# Editing a minibinder against a bacterial DUF2203 protein

The target was a bacterial DUF2203 domain-containing protein.

Target sequence: METQVKYFTVAEANRTLPLVKRIVRDIINTAYEIRSKSDLLGGHYHGNPDILKMSSQINEYIKELEEIGCLYKDWNFQIGLVDFPALINDKEVYLCWRSDEKEIKFYHELTNGYSDRKPIPPEYL

Starting binder sequence: QKKLSSDAAELILFLIINAFELLRKLKDDDDDDKEEVKELKKKMEEMKKLFDEEYKKLRLLKRKQ

Structure prediction before any mutation:
Amino acid sequence: METQVKYFTVAEANRTLPLVKRIVRDIINTAYEIRSKSDLLGGHYHGNPDILKMSSQINEYIKELEEIGCLYKDWNFQIGLVDFPALINDKEVYLCWRSDEKEIKFYHELTNGYSDRKPIPPEYL
Amino acid sequence: QKKLSSDAAELILFLIINAFELLRKLKDDDDDDKEEVKELKKKMEEMKKLFDEEYKKLRLLKRKQ
């Protein structure tokens, strides 16, 4: 992978959260609208132009997160999970935030996920 | 590309619809150990992995274009 990665400090990621929270809210709300519309159509969602437009909008919201430098990770579209690239002990990690959390307090290694996250050491807070 | 964006939108739609169906089945059945539910969960996890990988590829292609 040769793409330039932005690394966040914990403070920088937390300062970015108000914007990230709004984008994640828009993702989840739009996903709920897709489900509601599909139910109204009796599950016949294939090819529906409004549903396809809403799905494309979610893709655009996910790209907005990437332009900020973070990654959307909740592929159930239920609550929202965002990873922020960072360095802890000079190692690449993801700071890990779930949308019901007030602030970023956890991280995990690049190959791990939410279930394996650990508290951020106090010296990095 | 338009084609690559359409593929991501279709994957997102698939995940949303199938995640909702899984949650509905879990609510209607009290037994999480049902083989049907276990297989659906496995399918969903496989699709999430494939989507994450495919989305990374789409992102890289867009940046180089």
């Amino acid at each position: 992978m040769e793409t330039q990665v932005k690394y966040f400090t914990v403070a920088e990621a937390n300062r970015t959260l108000p914007l990230v929270k709004r984008i994640v809210r828009d993702i989840i709300n739009t996903a709920y609208e897709i489900r509601s519309k599909s139910d109204l159509l009796g599950g016949h969602y294939h090819g529906n132009p409004d549903i396809l437009k809403m799905s494309s909008q979610i893709n655009e919201y996910i790209k907005e997160l990437e332009e900020i430098g973070c990654l959307y990770k909740d592929w159930n579209f239920q609550i929202g999970l965002v990873d922020f690239p960072a360095l802890i002990n000079d190692k690449e990690v993801y700071l890990c935030w779930r949308s019901d959390e007030k602030e970023i307090k956890f991280y995990h290694e690049l190959t791990n996920g939410y279930s394996d996250r650990k508290p951020i050491p106090p010296e990095y807070l | 590309q338009k084609k690559l964006s359409s593929d991501a939108a279709e994957l997102i739609l698939f995940l949303i619809i199938n995640a909702f169906e899984l949650l509905r089945k879990l609510k209607d059945d009290d037994d999480d150990d049902k083989e049907e539910v276990k297989e659906l969960k496995k399918k969903m996890e496989e699709m999430k992995k494939l989507f994450d990988e495919e989305y990374k590829k789409l992102r890289l292609l867009k940046r180089k274009q």

All structures and outcomes here were computed predictions, not laboratory measurements.

## Trial 1: A9S

A9S added a hydroxyl to an alanine in the binder's first helix. The starting design, the current lead, had no reliable placement on the target, so A9 had no assignable contacts.

The variant was about as good a predicted binder and was not kept. S9 lay against target S56, but this small polar addition apparently offered little.

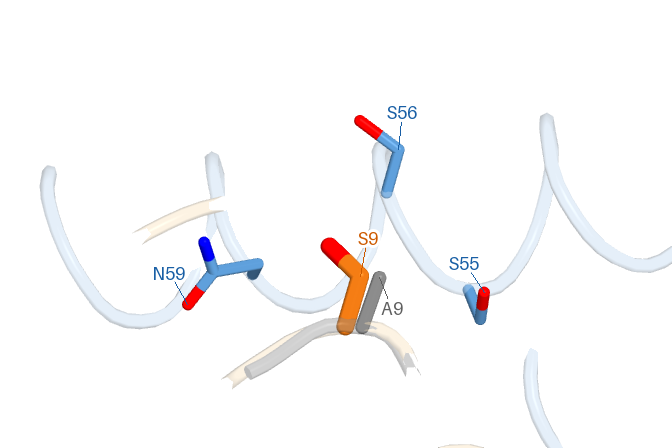
A9S near target S55, S56 and N59, with the old side chain in gray, the new one in orange and target residues in blue. Dashes in these pictures mark polar contacts in a single prediction; the description keeps to bonds found in a majority of the models.

## Trial 2: R59Y

R59Y replaced a positive side chain in the binder's second helix with an aromatic one. R59 had no established partner.

The result was neither a better nor a poorer predicted binder, and the current lead stayed. The placement remained uncertain, leaving no contacts to interpret.

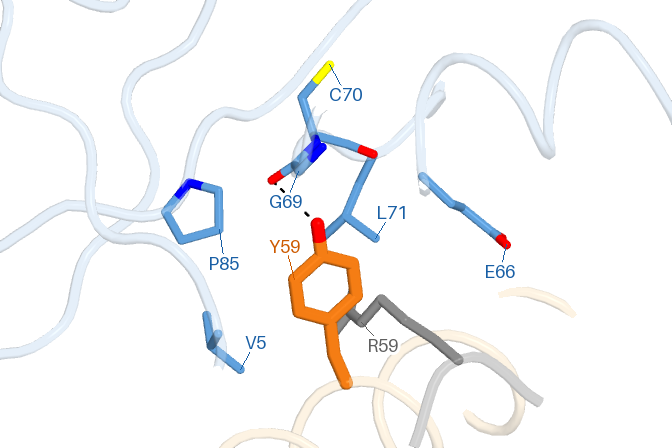
R59Y near target V5, E66 and L71, with the old binder laid onto the new pose.

## Trial 3: Y55V

Y55V exchanged a second-helix tyrosine, also without known contacts, for a small branched residue.

This gave a comparable predicted binder and was set aside. V55 only grazed target E66. With the current lead not yet docked, the tyrosine may have had little to lose.

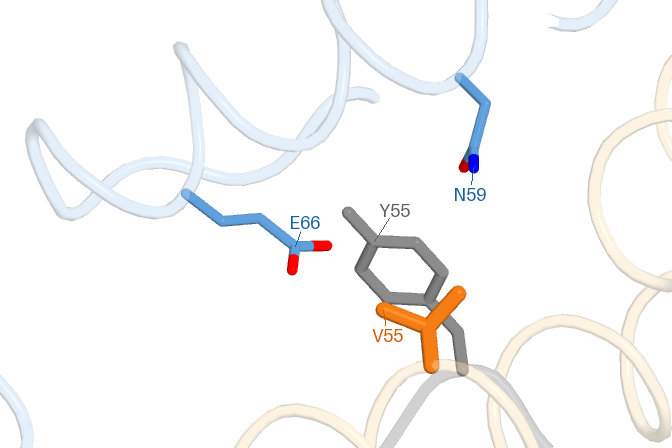
Y55V near target N59 and E66, with the old binder laid onto the new pose.

## Trial 4: I16V and K48Q

I16V trimmed a carbon from a first-helix side chain, while K48Q removed a positive charge from the second helix. Neither old residue had defined contacts.

The pair made a better predicted binder, which became the current lead. V16 nestled against target A31, I34, R35 and F77, with a backbone hydrogen bond to R35. Q48 rested on target W75 and hydrogen-bonded to its backbone and to N76. Valine may have fitted the largely hydrophobic patch better, and glutamine may have suited the loop, but their contributions could not be separated.

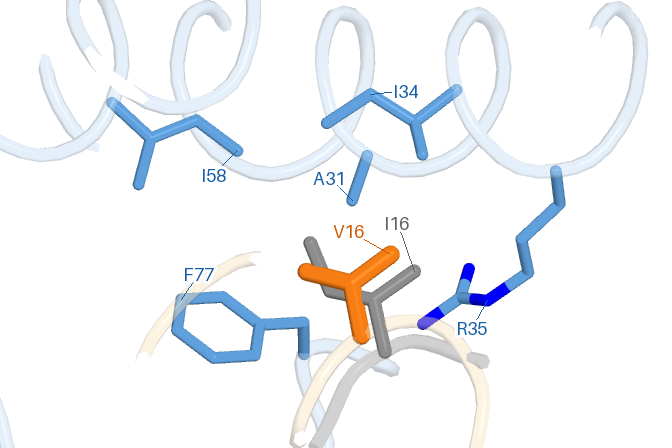
I16V among target A31, I34, R35, I58 and F77.

## Trial 5: I17L and D52Y

I17L moved the branch point of a first-helix residue touching target I34 and Y45. D52Y put a ring in place of a second-helix aspartate that lay against target W75 and formed a salt bridge with K73.

The variant was a far poorer predicted binder and was dropped. It no longer docked reliably. Losing the charge pair was a plausible cause, although either edit could have contributed.

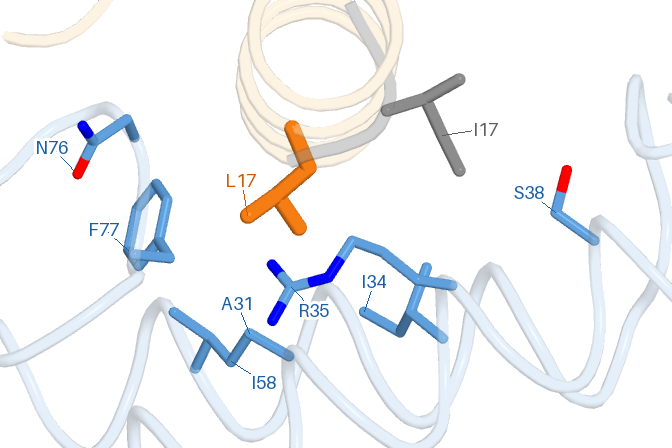
I17L with target I34, R35, S38 and F77 among the surrounding residues.

## Trial 6: A9I

A9I enlarged the binder alanine, which now touched target S55 and S56 and made a backbone hydrogen bond to S55.

A better predicted binder resulted, and it took over as the current lead. I9 kept the same partners, but the pose shifted. Binder M44 and M47 reached target W75, while Q48 met K73 and lost its hydrogen bond to N76. The larger nonpolar side chain probably covered more of the target helix and reseated the binder.

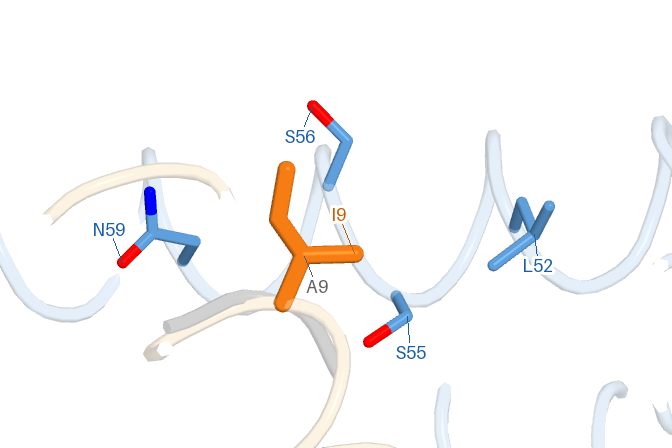
A9I beside target L52, S55, S56 and N59.

## Trial 7: L13F

L13F introduced an aromatic ring where a first-helix leucine sat against target Y45 and I51.

This design was a much poorer predicted binder and was discarded. No dependable pose remained. Both residues are hydrophobic, so the likely difficulty was fitting a larger, rigid ring into the leucine's space.

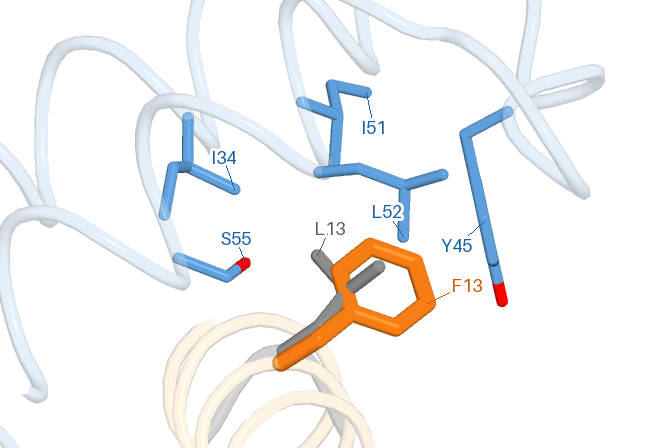
L13F among target I34, Y45, I51, L52 and S55.

## Trial 8: M44I

M44I replaced a flexible second-helix methionine that leaned on target W75 and N76.

The edit gave a poorer predicted binder, so methionine stayed. I44 had no consistent partner, and binder M47 also left target W75, although new contacts appeared elsewhere. The shorter, branched isoleucine probably could not reach the loop.

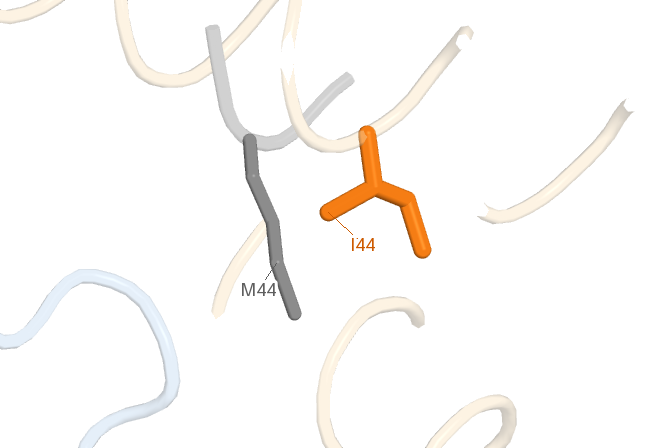
M44I, with the old binder laid onto the new pose and no target residue close enough to draw.

## Trial 9: L15E

L15E placed a negative charge in the first helix, where leucine touched target F77.

The variant proved a far poorer predicted binder and was not retained. Its placement became uncertain. Glutamate would have to give up water to lie against an aromatic surface, a likely penalty that leucine avoided.

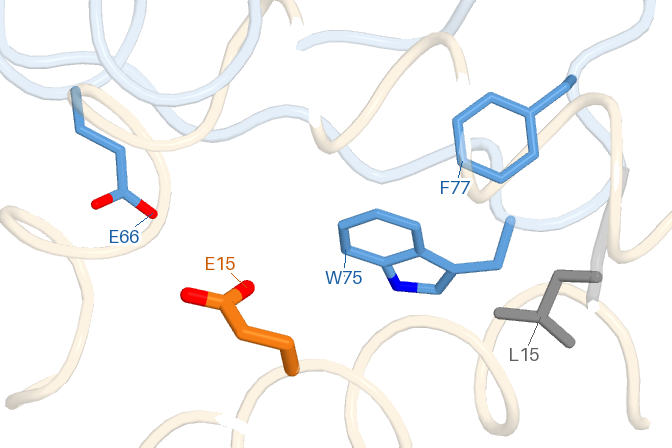
L15E near target E66, W75 and F77, with the variant laid onto the earlier design's pose.

## Trial 10: N18D

N18D turned a first-helix amide into an acid of nearly the same shape. N18 only brushed target Y45.

The outcome was a much poorer predicted binder, and the current lead stood. The variant had no trustworthy pose. So faint a contact did not explain the loss, though aspartate may have disturbed the helix or added an unwelcome charge.

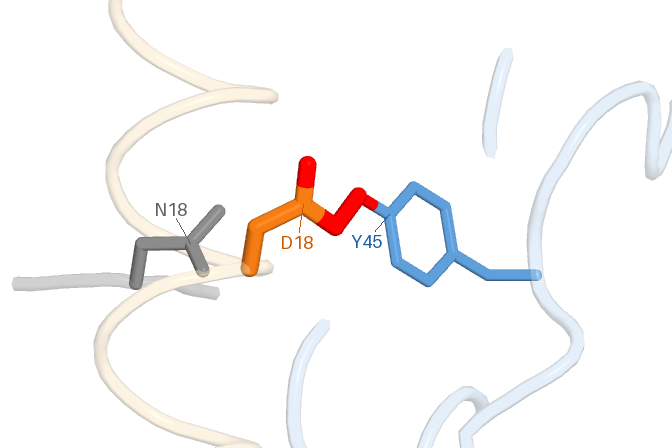
N18D beside target Y45.

## Trial 11: L58R

L58R put a long, positive side chain in the second helix, where leucine lay against target E66 and E67.

The new design was a far better predicted binder and became the current lead. R58 formed a salt bridge with target E66, hydrogen-bonded to N59 and rested against K63 despite their like charges. Arginine probably suited this polar, partly acidic surface better than leucine.

The first helix adjusted too. Binder I12 moved from target F77 to I62, L15 gained W75 and F20 gained A31, while V16 let go of R35.

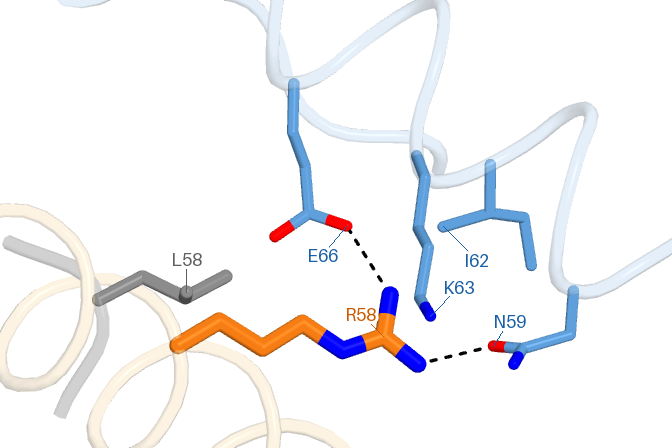
L58R near target N59, I62, K63 and E66, with the old binder laid onto the new pose.

## Trial 12: E53A

E53A removed a charge from a second-helix position with no lasting target contact.

It yielded a roughly equivalent predicted binder and was not adopted. A53 also stayed clear of the target, suggesting that this side chain mattered little to the interface.

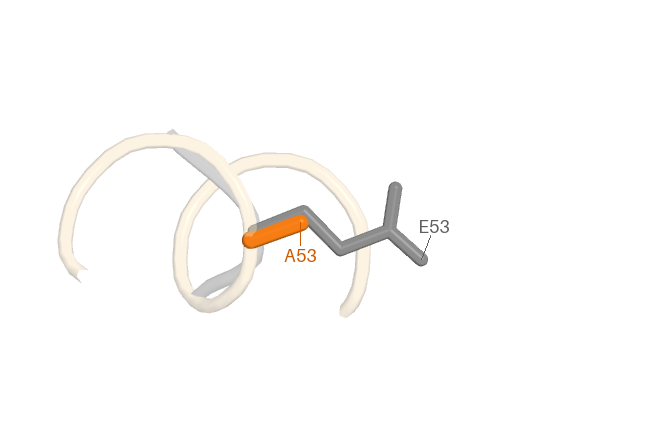
E53A, with no target residue close enough to draw.

## Trial 13: Y55L

Y55L removed the binder tyrosine's ring and hydroxyl. In the current lead, Y55 lay against target I62, E66 and L71 and hydrogen-bonded to the backbone of Y72.

Leucine made this a far poorer predicted binder, and tyrosine was retained. L55 just skimmed target I62 and E66. Binder D52 lost its salt bridge, and F20 lost target A31 and Y32. Tyrosine apparently supplied both bulk and a polar anchor. Its tolerated replacement in trial 3 had come before there was a settled interface to disrupt.

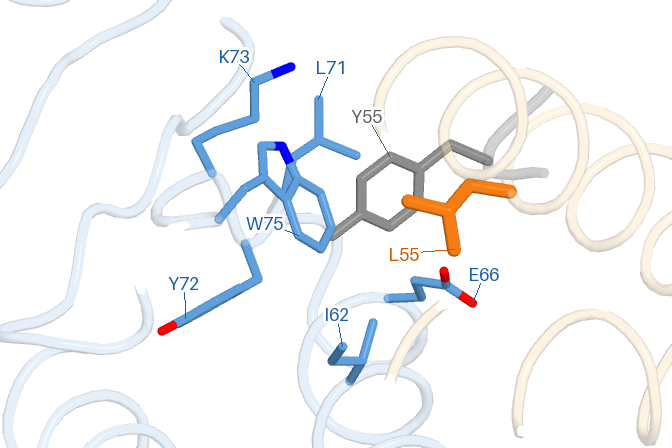
Y55L among target I62, E66, L71, Y72, K73 and W75.

## Trial 14: I17L and D52E

I17L reshaped the binder residue touching target Y45, and D52E lengthened the acid paired with target K73.

Together they produced a poorer predicted binder, which was set aside. L17 added target I34 and R35, and E52 kept the salt bridge, but binder F20 lost A31 and Y32. The new shapes may have displaced the first helix. The setback was smaller than in trial 5, consistent with a useful negative charge at binder position 52, though the current lead had also changed.

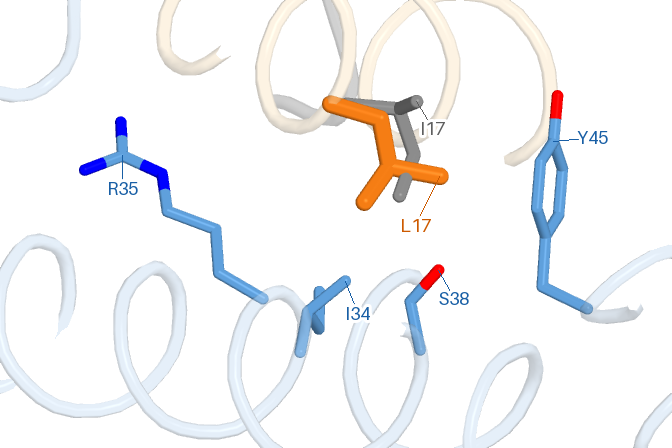
I17L near target I34, R35, S38 and Y45.

## Trial 15: A19T

A19T added branching and a hydroxyl to a first-helix alanine resting on target N76.

The threonine variant was a much poorer predicted binder and was dropped. T19 kept the contact and added a hydrogen bond to the backbone of target N76. However, binder I12, L15 and F20 lost the contacts they had gained in trial 11. The extra bulk probably nudged the helix out of position, outweighing the new bond.

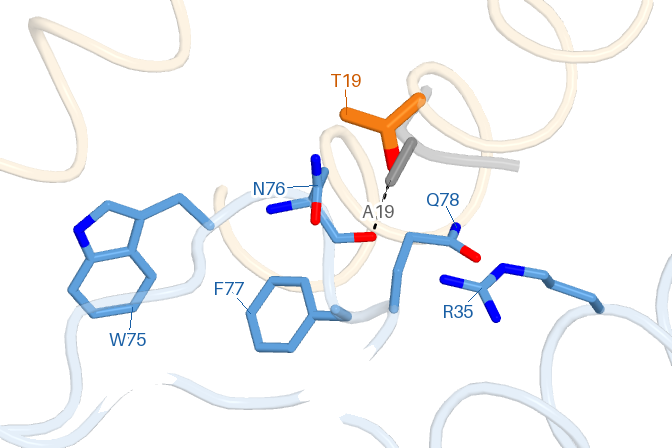
A19T near target R35, W75, N76, F77 and Q78.

## Trial 16: E53A and Y55L

E53A, at a binder position without steady contacts, was combined with Y55L, which replaced the tyrosine touching target I62, E66, L71 and Y72.

This combination was a far poorer predicted binder and was not kept. A53 remained unengaged, L55 lay against target W75 instead, and binder F20 lost A31. The single edits in trials 12 and 13 pointed to the missing tyrosine as the cause.

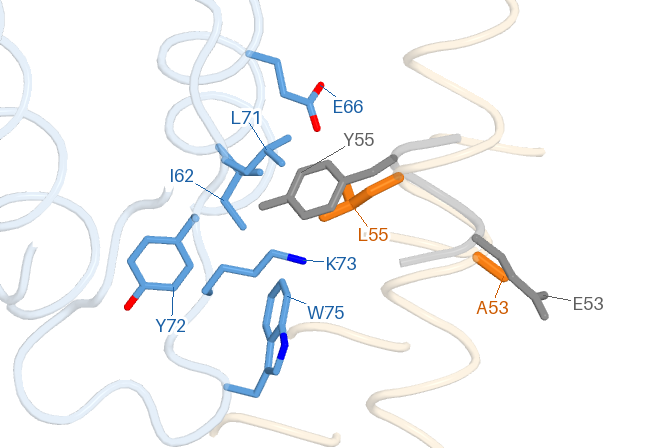
Y55L and E53A, with target I62, E66, L71, Y72, K73 and W75.

## Trial 17: L22M

L22M swapped a first-helix leucine, which had no regular target partner, for the more flexible methionine.

A much poorer predicted binder emerged, leaving the current lead in place. M22 had no regular partner either, so its own contacts offered no explanation. Binder I12, L15 and F20 lost the same partners as in trial 15, perhaps through altered packing within the binder.

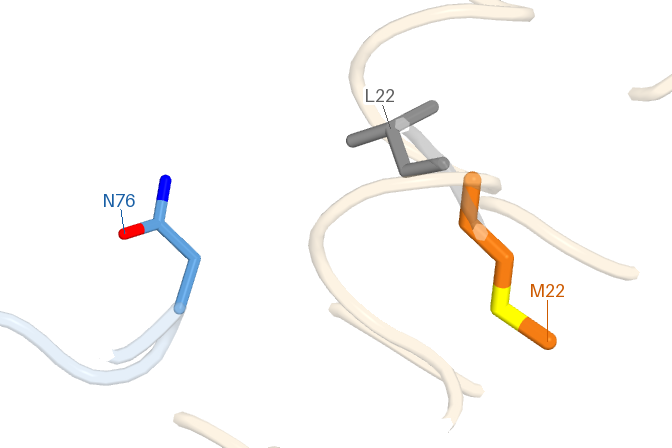
L22M near target N76.

## Trial 18: Q48K and F51I

Q48K restored lysine where the binder's glutamine touched target W75. F51I removed a second-helix ring that spanned target I62 and W75.

The double edit made a poorer predicted binder and was not carried forward. K48 stayed on target W75 and hydrogen-bonded to N76, while I51 kept only W75. Binder I12 also lost target I62. Isoleucine may have been too short to bridge the two surfaces, but neither edit was tested alone.

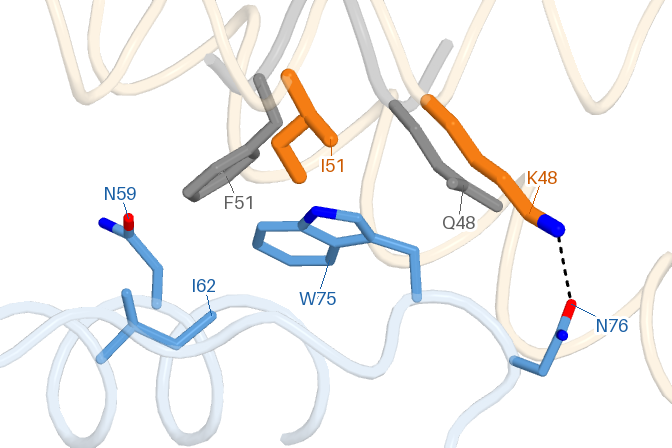
F51I and Q48K near target N59, I62, W75 and N76.

## Trial 19: A19T and Q48K

A19T enlarged the binder residue against target N76, and Q48K added a charge to the one against W75.

The variant was a far poorer predicted binder and was discarded. Both new residues kept those partners, but binder I12 lost target I62, and F20 lost A31 and Y32. A19T alone had caused a large setback, so lysine's own effect remained unclear.

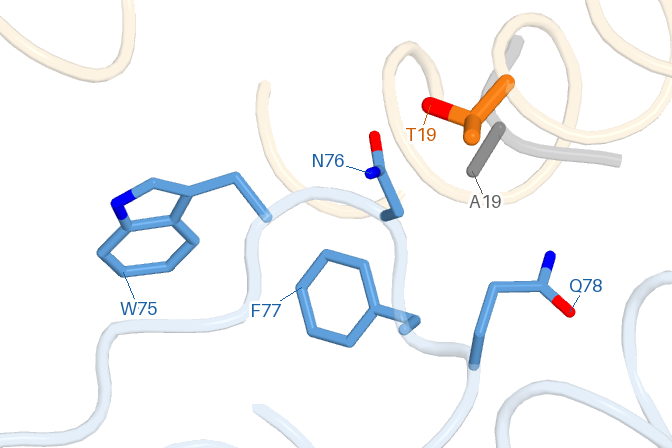
A19T near target W75, N76, F77 and Q78.

## The best design and what the target favors

The best design came from trial 11 and carried A9I, I16V, K48Q and L58R. It was a far better predicted binder than the start, with a confidently modelled interface.

Final binder sequence: QKKLSSDAIELILFLVINAFELLRKLKDDDDDDKEEVKELKKKMEEMQKLFDEEYKKRRLLKRKQ

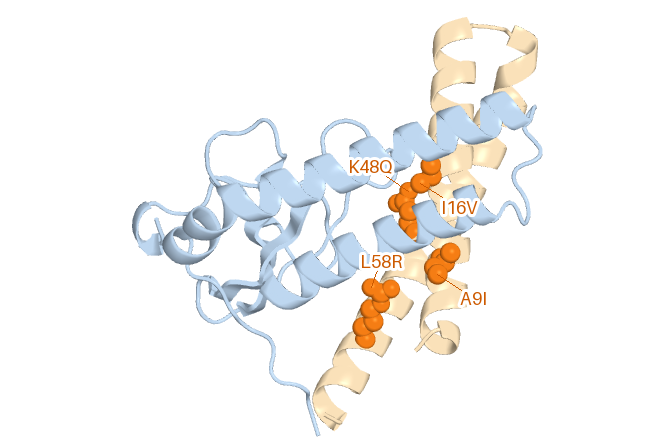
The whole final complex, with the target in pale blue, the binder in pale orange and side chains that differ from the start as orange spheres.

The predictions favor a closely fitted, nonpolar face on the binder's first helix. Position 9 preferred isoleucine to alanine against target S55 and S56. Position 13 suited leucine against Y45 and I51, position 15 a hydrophobic residue by the target's aromatic loop, and position 19 a small one against N76. Binder I12, V16, I17 and F20 completed this face without being tested singly. Every poorer variant after trial 11 lost the contact between binder F20 and target A31, making it a possible sign of good seating.

On the second helix, the predictions favor arginine at 58 to pair with target E66, and tyrosine at 55 to cover I62 and L71 while bonding to the Y72 backbone. Support was less direct for aspartate at 52 opposite target K73, and for phenylalanine at 51 and glutamine at 48 against W75. Methionine at 44 fared better than isoleucine.

The predictions argue against added bulk at binder positions 13 and 19, acids at 15 and 18, and leucine at 55. They also favor keeping binder L22 despite its lack of steady target contacts. Overall, a new contact appeared worthwhile only when the rest of the binder stayed well seated.